# Side-chain changes in a minibinder against OTUD6B-like

The target was an OTUD6B-like deubiquitinase from jawed vertebrates, and the sequence used may represent a single domain. The site was largely helical, mixing lysines and glutamates with nonpolar side chains.

Target sequence: MEGSEDEETEAGGPLQQLVKRQRREKRELQAKIQGMKNAVPKNDKKRRKQLAEEVAKLEAELEQKHKEELKQLKEAMPEQNKVYSLTSA

Starting minibinder, 93 residues: SAAARRRLRRLQRRHNRLARIIIRLAEAGGKRGKRRGRRHYRQLRATFRLILQFGDIEAAQAAATGLRIARNFAELLFDINPDNDADDDADDD

Predicted structure:
């Protein structure tokens, strides 16, 4: 068997897989935001304020999604002990 | 421990308040707001680093999001460069 090193690249557990996807989604959002910043002229104060508000909305929405995903994973683990340790019989 | 949980909650509230202050200063504009915004952003980063020491994934992710939102407001409206830690302006006499 492999050593006790963290070599489970594909089997890193549900939490590690979720965090990995969440990290990828954060990177993709940051690339999108950079493109949006590049499209707005620096001297356009109105558009820059609108962009800041839109970016804040996008960041908050992704964070809410990620927070809910972590909450659901946490709840699944305790219910896993209650529910299908017995019901799968 | 209970003490550690209380410290984390206090840091999270401080972090959220600092982020909101930076956002409002950026929206208001002005030279004084820019200087205050830079100072508050430094405090926000310091608070973020303290939160990270607790090893709590959800707390770390929430703090990182708040930091990024405050950074984007400051960058777009104040022209603050938070990745360039030049907050030690020695000419700030």

Every structure and binding outcome described here was predicted by computer rather than measured. Each mutant was made from, and compared with, the best design so far, called the template.

## 1. N72W + E75Q + L76V

In binder helix 3, Asn72 hydrogen-bonded to target Lys37 and Glu59, Glu75 formed a salt bridge with Lys37, and Leu76 lay against Lys37, Leu51 and Ala52. Predicted affinity fell sharply. The mutant could not be placed reliably on the target, and no single change could be blamed.

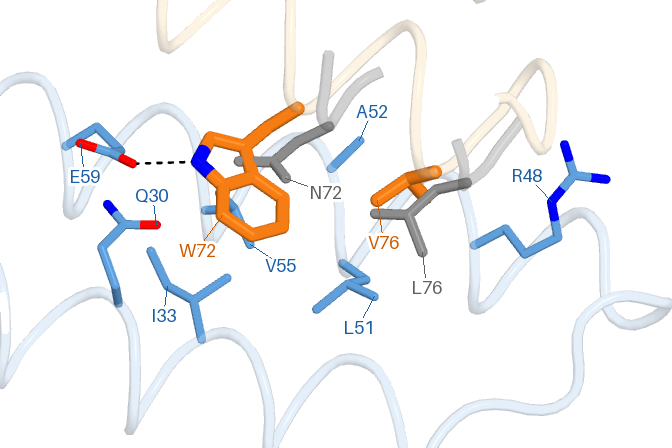
N72W and L76V (old side chains gray, new ones orange) near target Leu51, Val55 and Glu59 (blue). Each close-up shows one of several predicted models, with close polar atoms joined by dashes; the text goes by what most predictions agree on, which may be fewer bonds.

## 2. R68S

Binder Arg68, in helix 3, formed a salt bridge with target Glu59 and sat near target Lys26. Serine was predicted to strengthen binding, and this mutant became the template. Ser68 hydrogen-bonded to Glu59, while binder Ile57 and Glu58 gained contacts with target Val19 and Lys74, respectively. Removing arginine's bulky charged tip may have let the helix settle better.

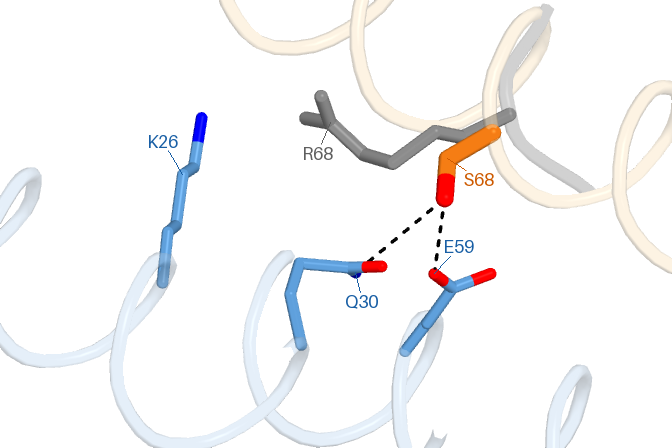
R68S beside target Lys26, Gln30 and Glu59.

## 3. L77P

Binder Leu77, late in helix 3, rested against target Arg48 and Lys49. Proline was computed to be highly unfavorable. No dependable complex emerged, perhaps because proline, lacking a backbone amide hydrogen, distorted the helix.

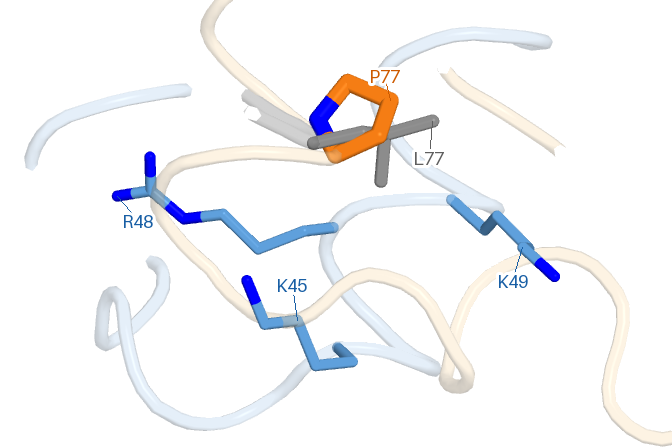
L77P overlaid on the template's pose, near target Arg48 and Lys49.

## 4. S68K

The template's Ser68 hydrogen-bonded to target Glu59. With lysine, predicted affinity was essentially unchanged, so serine stayed. Lys68 touched target Gln30 and Glu59, while binder Glu58 lost its salt bridge. Since lysine was tolerated, positive charge alone probably did not explain arginine's disadvantage.

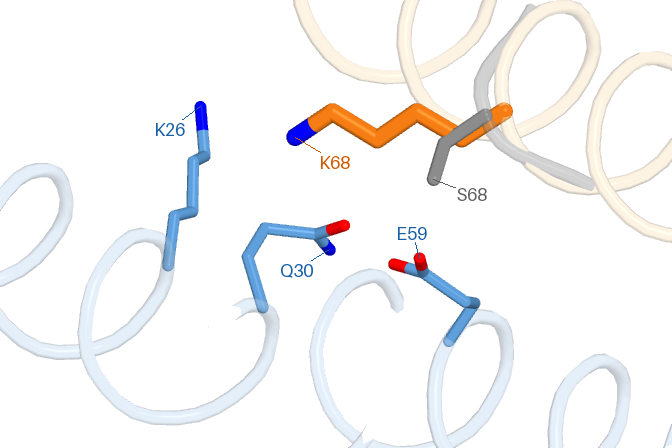
S68K with target Lys26, Gln30 and Glu59.

## 5. N72Y

Binder Asn72 linked target Lys37 and Glu59 through hydrogen bonds and also touched Val55. The tyrosine mutant was a much poorer predicted binder, with no trustworthy placement. A compact amide can both donate and accept hydrogen bonds, and a large ring probably could not do so in the same space.

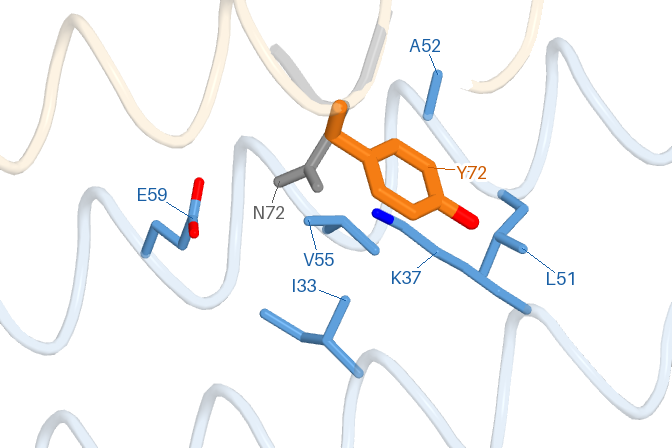
N72Y overlaid on the template's pose, among target Lys37, Val55 and Glu59.

## 6. L76Y

Binder Leu76 nestled among target Lys37, Arg48, Leu51 and Ala52. Tyrosine was expected to reduce affinity greatly. Its contacts could not be modelled with confidence, but this hollow, lined by nonpolar residues and the stems of basic ones, may have been too small for it.

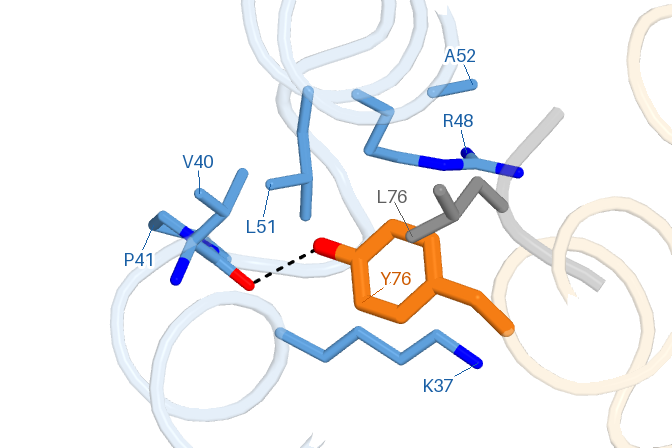
L76Y amid target Lys37, Arg48, Leu51 and Ala52.

## 7. Q61Y

Early in helix 3, binder Gln61 hydrogen-bonded to target Gln22. Predicted affinity rose with tyrosine, which was carried forward. Tyr61 lay against target Lys26, Glu63 and His66 and hydrogen-bonded to His66. This broader contact plausibly outweighed the separation of binder Ile57 from target Val19.

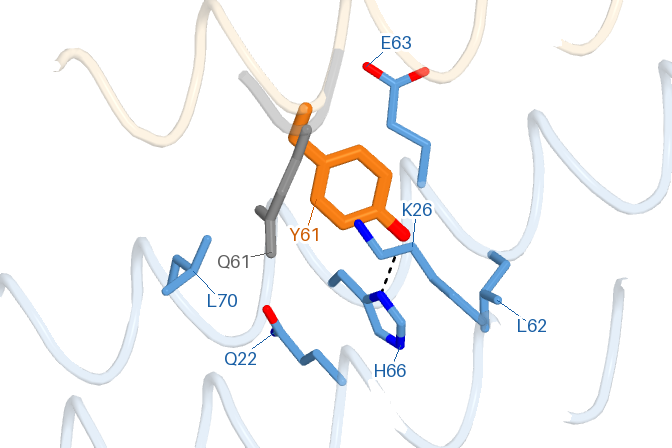
Q61Y near target Gln22, Lys26, Glu63 and His66.

## 8. E27N + F54Y + Y61K

Binder Glu27, in helix 1, touched target Lys49 near the like-charged Glu53. Binder Phe54, in helix 2, had no lasting target contact, and Tyr61 met target Lys26, Glu63 and His66. The combination was computed to be roughly neutral, and the template stood.

Asn27 only grazed Lys49, Tyr54 stayed off the interface, and Lys61 hydrogen-bonded to target Gln22. Reduced repulsion at position 27 might have offset losing the ring at 61, but these effects were not separated.

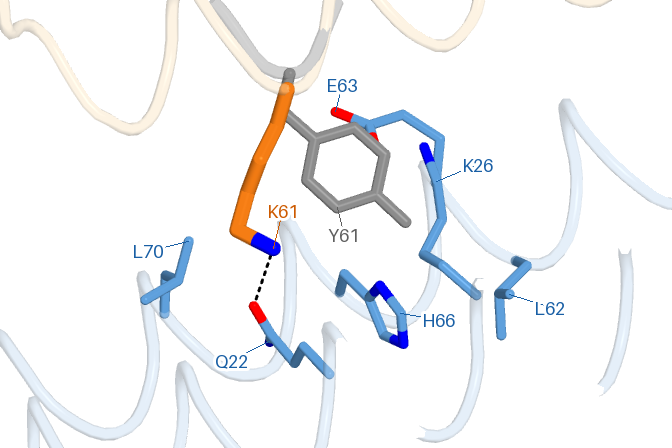
Y61K near target Gln22, Glu63 and His66.

## 9. H40Y

Binder His40, in helix 2, made no persistent contact with the target. Tyrosine left predicted affinity about level and was not adopted here. It found no partner on the target either, which likely explained the result.

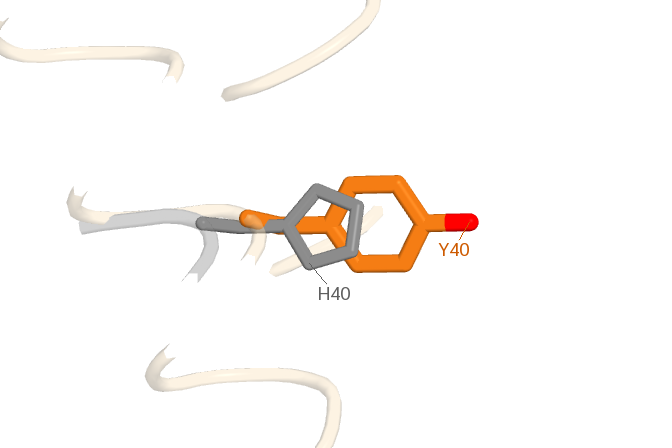
H40Y, with no target residue near enough to draw.

## 10. T65F

Binder Thr65, midway along helix 3, sat against target Glu59 and Glu63. Phenylalanine was predicted to weaken binding severely. The ring kept those neighbors and reached target Lys26 and Leu62, but binder Tyr61 lost contact with Glu63. A large nonpolar group may have crowded the interface and shielded the acids from water.

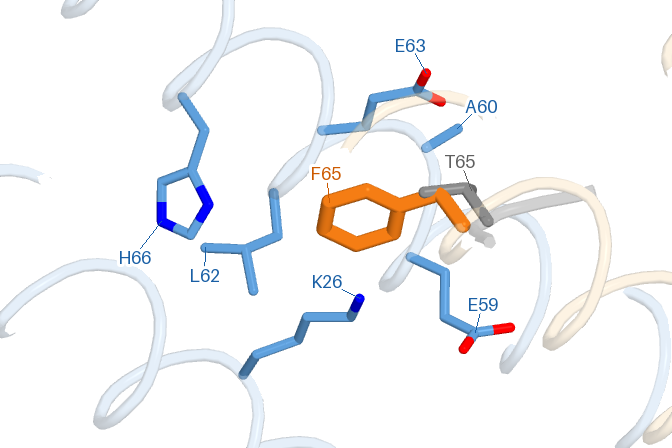
T65F beside target Glu59, Leu62 and Glu63.

## 11. R71Q + F73Y + L76F

In binder helix 3, Arg71 lay near the like-charged target Lys37, and Phe73 covered target Ala52 and Glu53. Binder Leu76 filled its hollow and made a backbone hydrogen bond with target Arg48. Together, the changes gave a far poorer predicted binder, with no reliable bound arrangement. Crowding at position 76 would be consistent with L76Y, though this mutant did not isolate it.

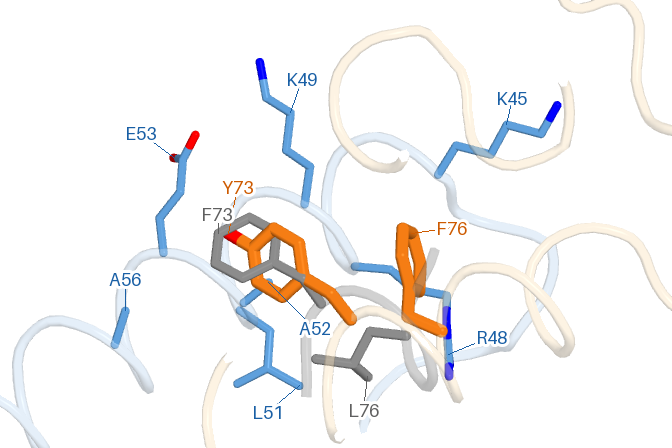
L76F and F73Y overlaid on the template's pose, near target Arg48, Ala52 and Glu53.

## 12. T65Y

The template's Thr65 still contacted target Glu59 and Glu63. Predicted affinity fell steeply with tyrosine. Tyr65 touched the same residues as Phe65 had and hydrogen-bonded to target His66, while binder Tyr61 lost its own His66 bond and its Glu63 contact. The neighboring rings seemed to compete for space.

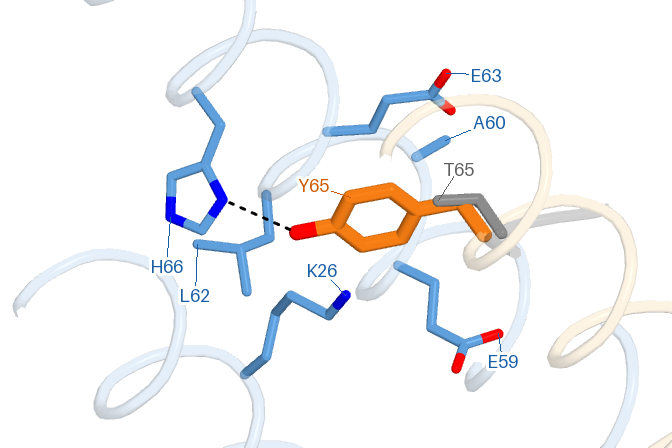
T65Y beside target Glu59, Glu63 and His66.

## 13. H40Y + Y61Q + A64E

Neither binder His40 nor Ala64, in helix 3, consistently touched the target, whereas Tyr61 engaged target Lys26, Glu63 and His66. The combination was expected to enhance affinity and became the template.

Tyr40 remained off the interface, Gln61 regained its hydrogen bond to target Gln22, and Glu64 formed a salt bridge with Lys26. Binder Ile57 also met target Val19 and Leu70, and binder Thr65 hydrogen-bonded to Glu63. The new charge pair was a plausible contributor, but A64E was never tested alone.

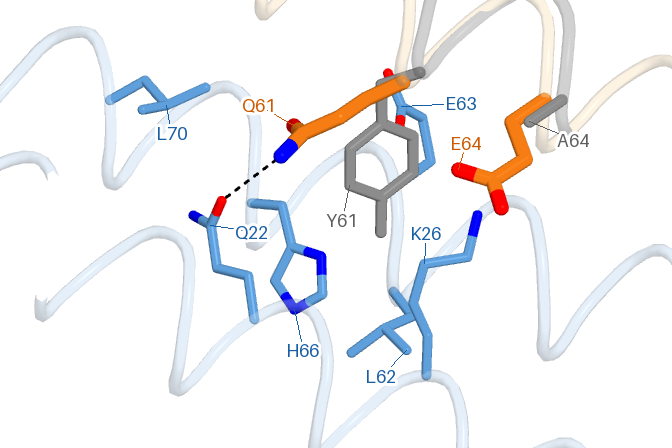
Y61Q and A64E near target Gln22, Lys26 and His66.

## 14. Q61K

The restored binder Gln61 hydrogen-bonded to target Gln22. Lysine was computed to be unfavorable. It touched Gln22 without that bond, and binder Thr65 lost its bond to target Glu63. Lys61 had bonded to Gln22 in mutant 8, so its effect probably depended on the surrounding residues.

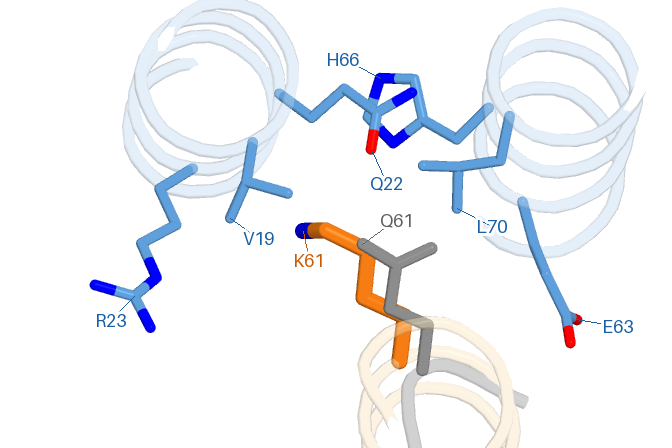
Q61K near target Gln22, Arg23 and Glu63.

## 15. T65R

Binder Thr65 now hydrogen-bonded to target Glu63 while also touching Glu59. Arginine was predicted to weaken binding greatly. It formed a salt bridge with Glu63, while binder Glu27 parted from target Lys49. These contacts did not explain so large a drop, although excess bulk would fit all three replacements at position 65.

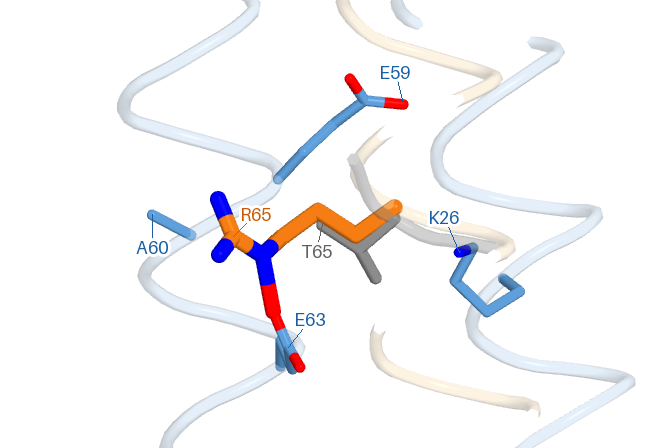
T65R beside target Lys26, Glu59 and Glu63.

## 16. F73Y

Binder Phe73 rested on target Ala52 and Glu53. The tyrosine mutant was a comparable predicted binder, and phenylalanine was retained. Tyr73 kept only the Ala52 contact, suggesting that the added hydroxyl offered no net benefit.

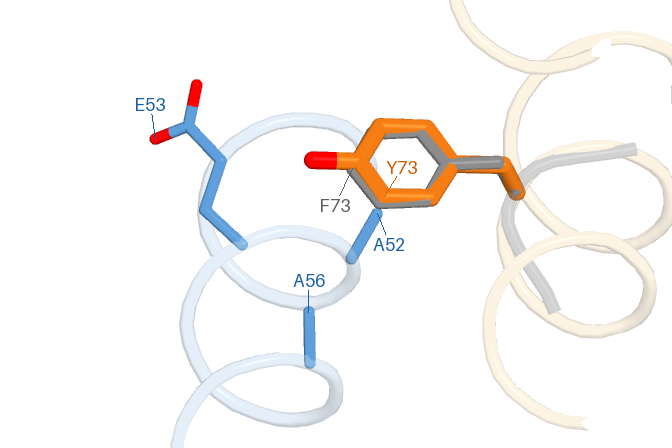
F73Y near target Ala52, Glu53 and Ala56.

## What the target wants from a binder

Mutant 13 was the best design overall and a far better predicted binder than the start, from which it differed by H40Y + A64E + R68S.

Final sequence: SAAARRRLRRLQRRHNRLARIIIRLAEAGGKRGKRRGRRYYRQLRATFRLILQFGDIEAAQAAETGLSIARNFAELLFDINPDNDADDDADDD

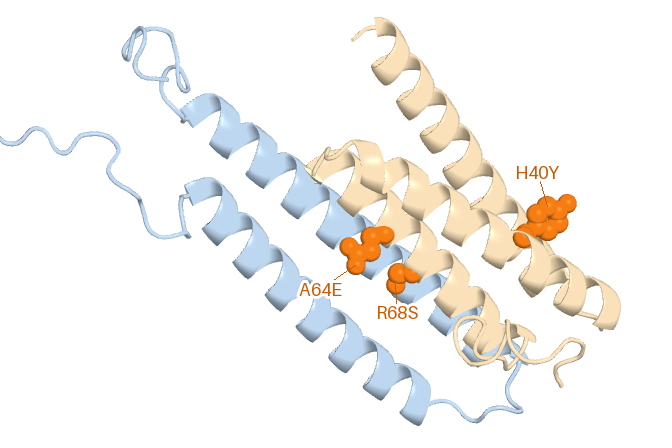
The final complex, with the target pale blue, the binder pale orange and side chains that differ from the start as orange spheres.

Binder helix 3 carried most of the confidently modelled interface. The predictions favored compact polar residues along its middle: Thr65 against target Glu63, Ser68 against Glu59, and Asn72 between Lys37 and Glu59. Position 68 also accepted lysine. At binder position 61, tyrosine was favored over glutamine as a single change, yet the best combination paired Gln61 with an acidic Glu64 facing target Lys26.

Nonpolar contacts came from binder Ile57, Ile69, Phe73, Leu76 and Leu77, with tyrosine tolerated at 73. Binder Glu75 and the loop residue Asp79 paired with target Lys37 and Lys42, respectively. Positions 57, 69, 75 and 79 were not tested individually.

The predictions disfavored bulky residues at 65, arginine at 68, aromatic rings at 72 or 76, proline at 77 and, in the final template, lysine at 61. Fitting the available space appeared to matter more than adding contacts.